Interviewer: A histidine sits beside a phenylalanine in a loop of the target, ribulose-phosphate 3-epimerase. How does our 82-residue minibinder meet that site?

The target sequence is: MNSKPIQILPSILSARMGHLAEDCRRAMEAGADGLHVDIMDGHFVPNLTMGPDILRAVREAVPQAYLNVHLMVMRPDLYAPKFIAAGADTVLIHVESPCDLRATLAAIRAAGKRAGLTLNPETPVAALKGCEDLLDEVLIMTVHPGFGGQAFLESGLPKIAEIAQGLPTVDISVDGGINAETGVQCAAAGANILLAGSFLFKAANMRDAIAGMRWQVESARGAGS

The starting binder is: DPELEWFKDALEAFISMFARLGRLIEDYKRERRRFRREGGSRRERRRLKKDKAEIEEFGEYLLKAFAKYLREFAEYLKRKAQ

This is the structural model for those sequences.
Amino acid sequence: MNSKPIQILPSILSARMGHLAEDCRRAMEAGADGLHVDIMDGHFVPNLTMGPDILRAVREAVPQAYLNVHLMVMRPDLYAPKFIAAGADTVLIHVESPCDLRATLAAIRAAGKRAGLTLNPETPVAALKGCEDLLDEVLIMTVHPGFGGQAFLESGLPKIAEIAQGLPTVDISVDGGINAETGVQCAAAGANILLAGSFLFKAANMRDAIAGMRWQVESARGAGS
Amino acid sequence: DPELEWFKDALEAFISMFARLGRLIEDYKRERRRFRREGGSRRERRRLKKDKAEIEEFGEYLLKAFAKYLREFAEYLKRKAQ
């Protein structure tokens, strides 16, 4: 199977904010492949979350961890450099953001980081047109962005498949309502990066939840070959 | 007014996306004119057809999304005029 490796990234939006450093360390010790960090500015989405100082604290808590940063902000062109300086390894911006997407993606890559685009549930894959050569990752939202704990939207599955076929070297991530079952569905469609929040942070045993999800997803992908 | 700022932010996003759509259309028209003038392979013709379809899909999405935005903004303005 020409498969990009399966990566499981806990979304720290679901972590305990008063114990964030502890929860980040716990997730990495539990076998996570990295951490997903949601940045919201209250304008692009109706919620306000973590700034660069929080990302810096996460980087200090887990110096070796892969940090996948999702900018849900109006001006990702202004903020991407700040999050890179704070410790991001990947910066994902939205196609719906009012900025020069190509210039922003190019700047992220010129800084030596991975760059990606995110599509809201209603946004077609066609919106990626013109940026394809600058993409290391595409994030398909499987809930409407802004809050955690929402139910999975199956409308994302055809988009995952379309990108996997059209951009086979690009990593495909999914975020929203991800558990072992929906993770299998997304991976069968072609996703290889699974962003899960409450499924992992609310699990009685996060190590078992990560291992179980990885096994189910990898087994299903192998069985479907 | 936080609600008004929301509508202003959304308008800025639509302006940016429509500008991007316009650039895609111009690039497509330029490629189409070159193909009609000089000819090309079956592969190039298929790519041109795919580009057109993707631009139409993006444009249809933007027009529908913008129409919804305009209705919501009109409803907001009516409430504030009360």

Designer: Its first helix runs from that histidine, target H43, past P98 to L101, and its second lies along the target from E122 to K129. All structures and binding outcomes here are computed by a model, and none is measured experimentally. Each mutant is compared with the parent sequence, the best design up to that point.

Interviewer: In helix 1, binder R20 rests against target L101 and hydrogen bonds to the backbone of A127. What does R20E do?

Designer: Predicted affinity decreases, and the binder has no reliable placement. Glutamate cannot donate a hydrogen bond as arginine does, which may contribute.

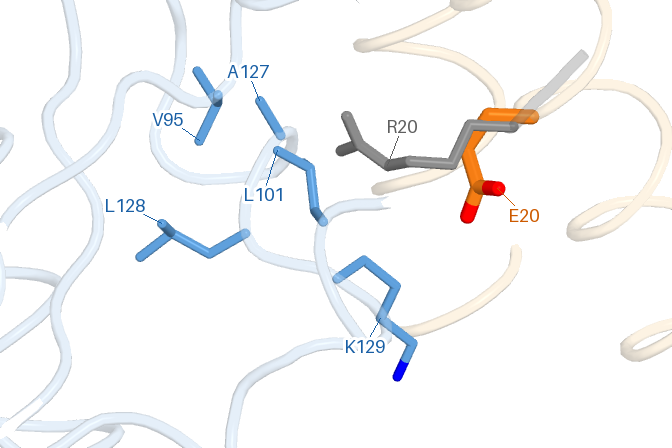
R20E overlaid on the parent's pose, with the old side chain gray, the new one orange, and target residues including L101 and A127 blue. These views use one predicted model apiece and draw its polar contacts as dashes; some don't hold up in repeat predictions, and the text doesn't count them.

Interviewer: And R20K, which keeps a positive charge at that spot?

Designer: It scores below the parent sequence, again with an uncertain binding position. Charge alone seems insufficient, so arginine's reach and flat guanidinium group probably matter.

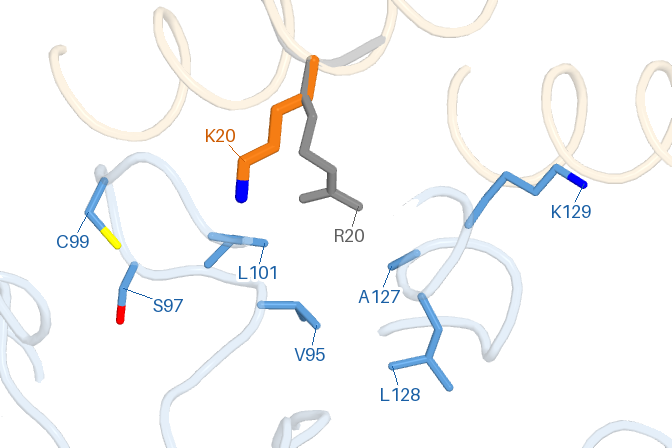
R20K overlaid on the parent's pose, near target C99, L101 and A127.

Interviewer: A turn away, binder S16 touches target P98. How does S16L fare?

Designer: The modelled interaction gets weaker, and no dependable complex emerges. Leucine may be too bulky so close to the proline ring.

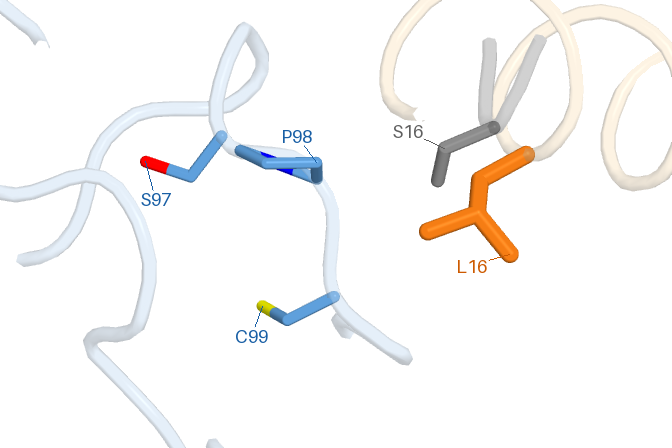
S16L beside target S97, P98 and C99.

Interviewer: What about R20S, putting a small polar group where arginine reaches target L101 and A127?

Designer: This mutant is expected to be a weaker binder. Its placement is unclear, but serine is presumably too short for those contacts.

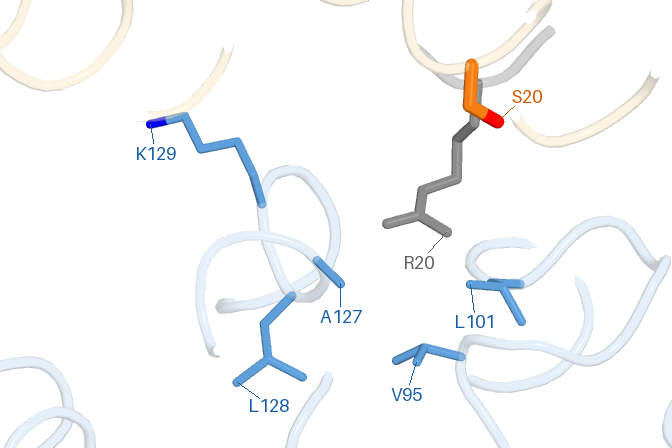
R20S overlaid on the parent's pose, near target V95, L101 and A127.

Interviewer: In helix 2, binder E54 forms a salt bridge with target K129 and lies near target E132. What happens with E54D?

Designer: Predicted affinity increases greatly, and this becomes the parent sequence. D54 keeps the bridge, nestles against K129 and is no longer close to E132. Elsewhere, binder E12 gains contact with target M74, while binder D51 loses its packing on K129. The shorter acid probably pairs with the lysine while meeting less repulsion.

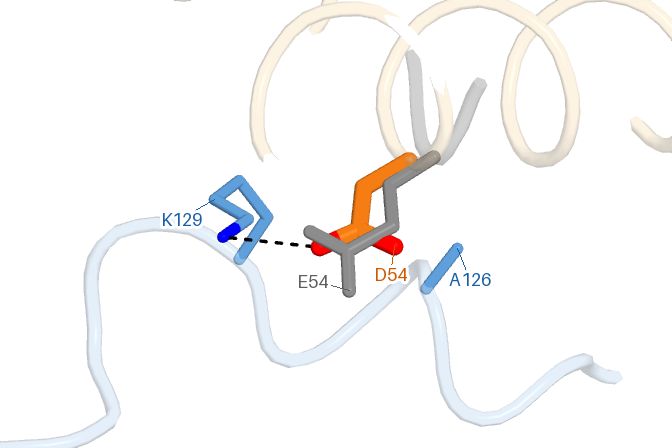
E54D with target A126 and K129.

Interviewer: On that background, what if R20W replaces the arginine bridging target L101 and A127?

Designer: It scores far below the parent, with no trustworthy docked arrangement. A rigid indole likely cannot reproduce arginine's combination of packing and hydrogen bonding.

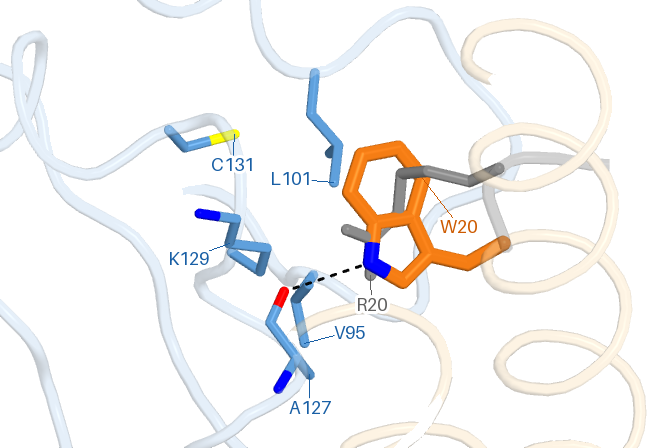
R20W with target L101, A127 and K129.

Interviewer: Binder A13, in helix 1, only grazes target E96 and P98. What does A13M give?

Designer: The modelled interaction gets much stronger, and the substitution is carried forward with E54D. M13 lies against target F44, M74 and P98. Its flexible, nonpolar chain appears to fill a hydrophobic space that alanine leaves empty.

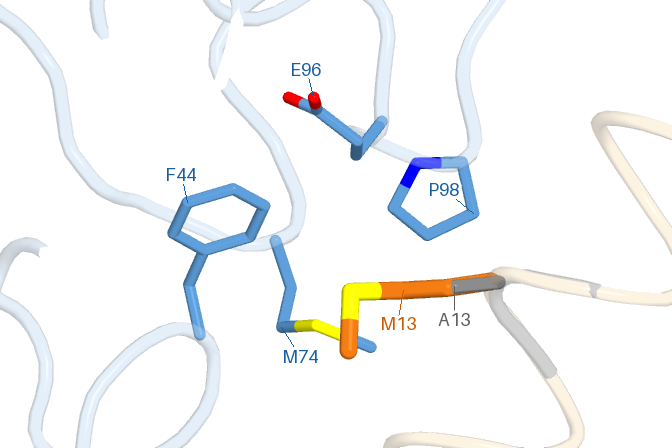
A13M among target F44, M74, E96 and P98.

Interviewer: In helix 2, binder Y61 covers target E122, T123 and P124 and hydrogen bonds to T123. How about Y61R?

Designer: Predicted affinity decreases sharply. R61 still touches E122 and hydrogen bonds to the target backbone at P121 and E122, but it leaves T123 and P124 and approaches the positive target K159. Target A126 loses binder E57 and F58 while gaining D54. Losing the ring's broad contact is the likely cost, perhaps compounded by repulsion.

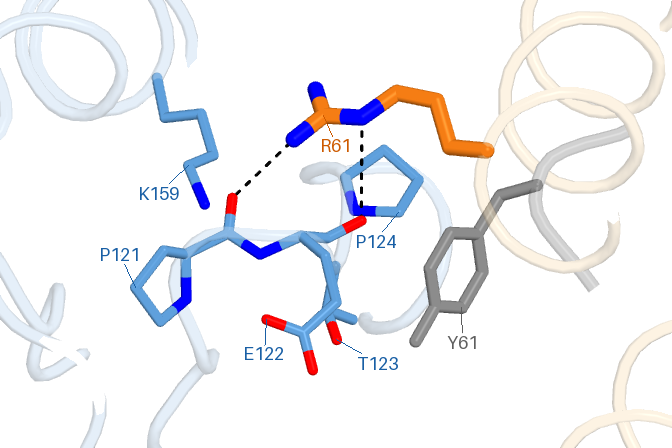
Y61R with target P121, E122, T123, P124 and K159.

Interviewer: Binder D54 is paired with target K129. What follows from D54Y?

Designer: The mutant is expected to be a much weaker binder. Y54 contacts target A126 instead of K129, and binder F58 loses its own contact with A126. The new packing apparently cannot replace the salt bridge.

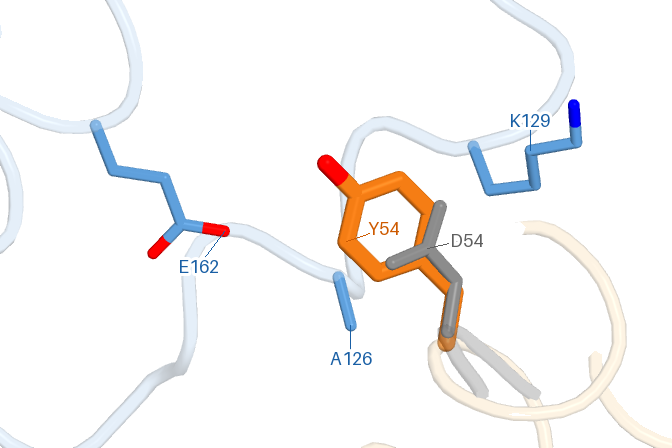
D54Y with target A126, K129 and E162.

Interviewer: And S16D, at the serine lying against target P98?

Designer: It scores below the parent sequence. D16 still touches P98, but binder R20 loses its hydrogen bond to target A127, and binder M17 and F58 part from target E96 and A126, respectively. A larger, charged group here may nudge the whole binder out of position.

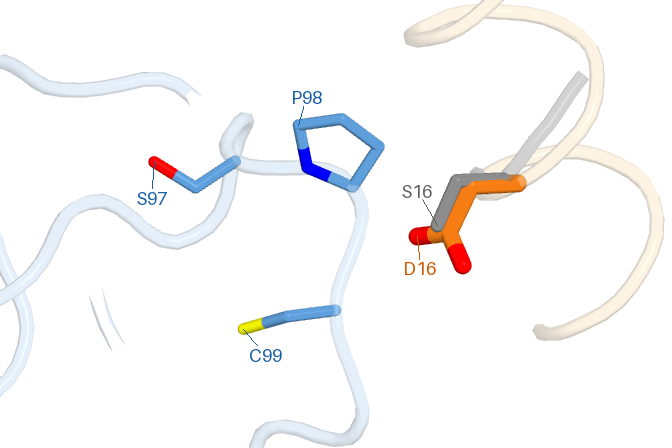
S16D beside target S97, P98 and C99.

Interviewer: Early in helix 1, binder W6 leans on target H43, V45 and P46. What does W6F change?

Designer: Predicted affinity stays about the same, so the parent keeps tryptophan. F6 retains H43 and P46 but lets go of V45, suggesting that the larger ring adds little.

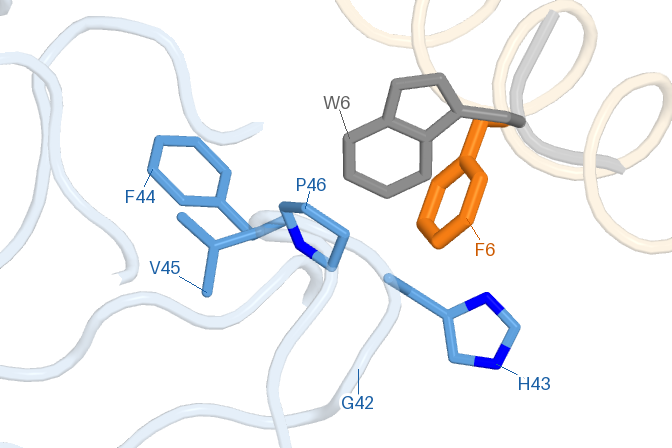
W6F with target H43, V45 and P46.

Interviewer: Binder D9 hydrogen bonds to target H43 and sits against both H43 and M74. What about D9N?

Designer: It scores roughly level with the parent and is not kept. N9 preserves those contacts and adds a hydrogen bond to the H43 backbone, while binder W6 loses target P46. These changes may offset each other, and the negative charge seems dispensable.

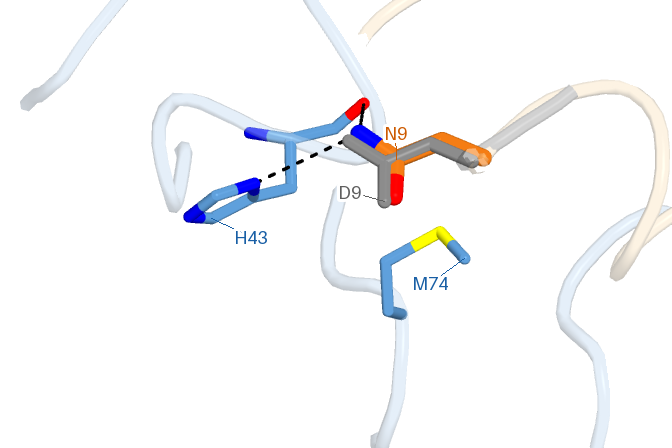
D9N with target H43 and M74.

Interviewer: S16A removes the hydroxyl from the serine touching target P98. How does that score?

Designer: The modelled interaction is essentially unchanged, and serine stays. A16 touches P98 too. Taken with leucine and aspartate, this suggests that small size matters here more than the hydroxyl.

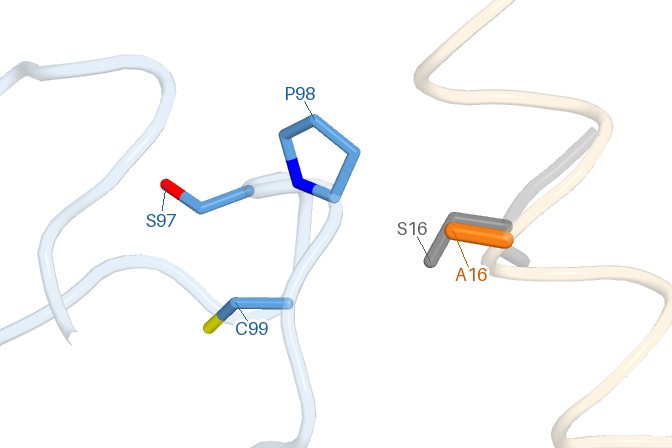
S16A beside target S97, P98 and C99.

Interviewer: What does R20P do, at the arginine that meets target L101 and A127?

Designer: Predicted affinity decreases steeply, and the binder cannot be placed with confidence. Besides lacking arginine's reach, proline has no backbone amide hydrogen and may distort helix 1.

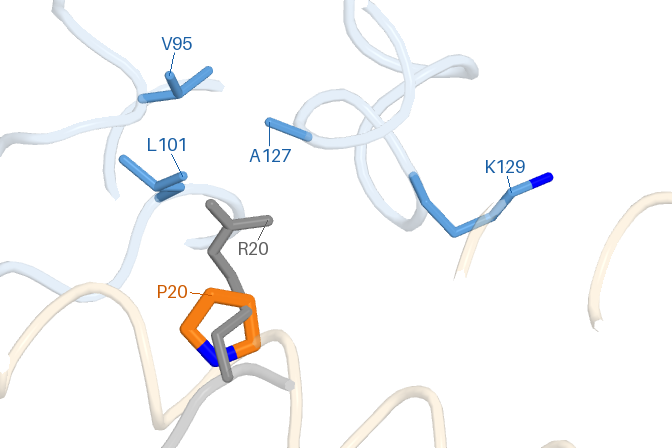
R20P overlaid on the parent's pose, near target L101, A127 and K129.

Interviewer: And Y61L, at the tyrosine spanning target E122 to P124?

Designer: The modelled interaction gets much weaker. L61 touches only P124, with no hydrogen bond to T123. Binder F58 picks up P124, and binder K50 forms a salt bridge with target E162 as binder E57 moves away from E162 and A126. Those shifts evidently do not compensate for tyrosine's ring and hydrogen bond.

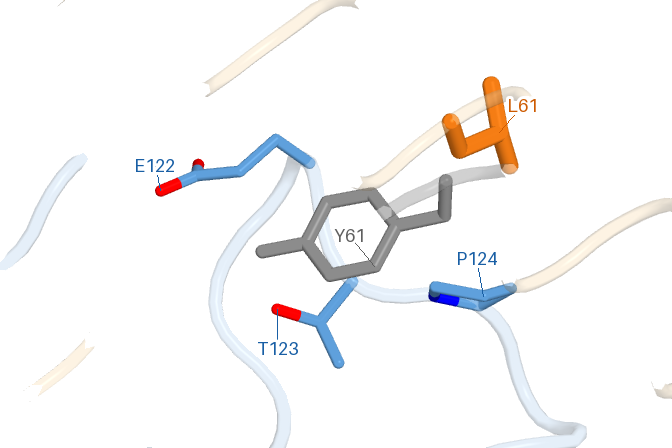
Y61L with target E122, T123 and P124.

Interviewer: Binder A10, in helix 1, makes no consistent contact with the target. What happens with A10R?

Designer: Predicted affinity increases, and the substitution joins the parent sequence. R10 hydrogen bonds to the backbone of target H43 and F44. Arginine probably spans a gap that alanine cannot, offering donors to the loop's carbonyls.

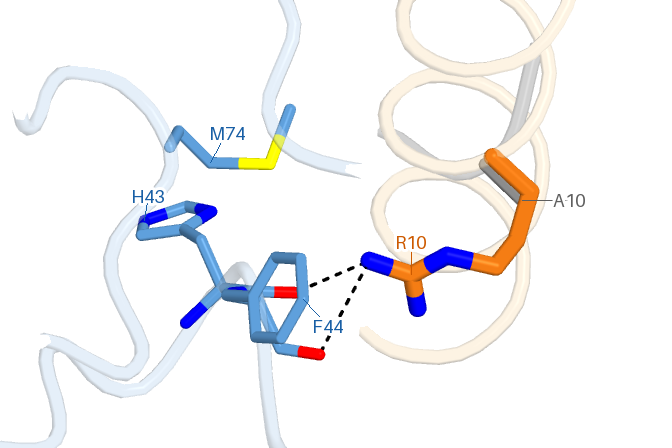
A10R with target H43, F44 and M74.

Interviewer: R20G removes the side chain that engages target L101 and A127. How does it compare with that parent?

Designer: It is expected to be a weaker binder, so arginine stays. G20 has no persistent target contact. That loss is the likely cause, and glycine may also loosen the helix.

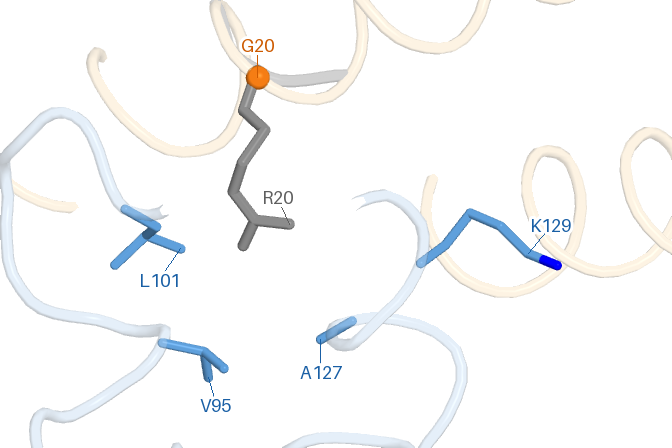
R20G overlaid on the parent's pose, near target V95, L101 and A127.

Interviewer: Which design comes out best overall?

Designer: The one carrying E54D, A13M and A10R. It scores far above the start, and its interface is predicted with confidence.

Its sequence is: DPELEWFKDRLEMFISMFARLGRLIEDYKRERRRFRREGGSRRERRRLKKDKADIEEFGEYLLKAFAKYLREFAEYLKRKAQ

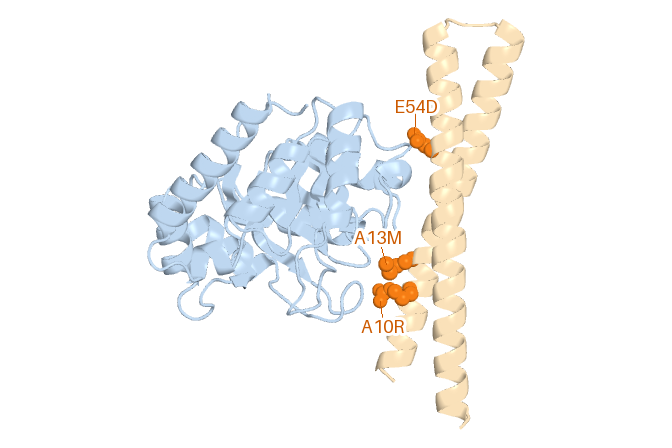
The final complex, with the target pale blue, the binder pale orange, and the side chains from A10R, A13M and E54D as orange spheres.

Interviewer: What does this target want from a binder?

Designer: On helix 1, the predictions favor methionine at 13 against target F44, M74 and P98, flanked by arginines that reach the target backbone: R10 at H43 and F44, and R20 at A127. Binder position 16 does best small, as serine or alanine, while 6 accepts tryptophan or phenylalanine and 9 accepts aspartate or asparagine. On helix 2, they favor a short acid at 54 to pair with target K129, and tyrosine at 61 across target E122 to P124. They argue against bulk or negative charge at binder position 16, giving up the salt bridge at 54, trading Y61 for leucine or arginine, and replacing R20, even with lysine.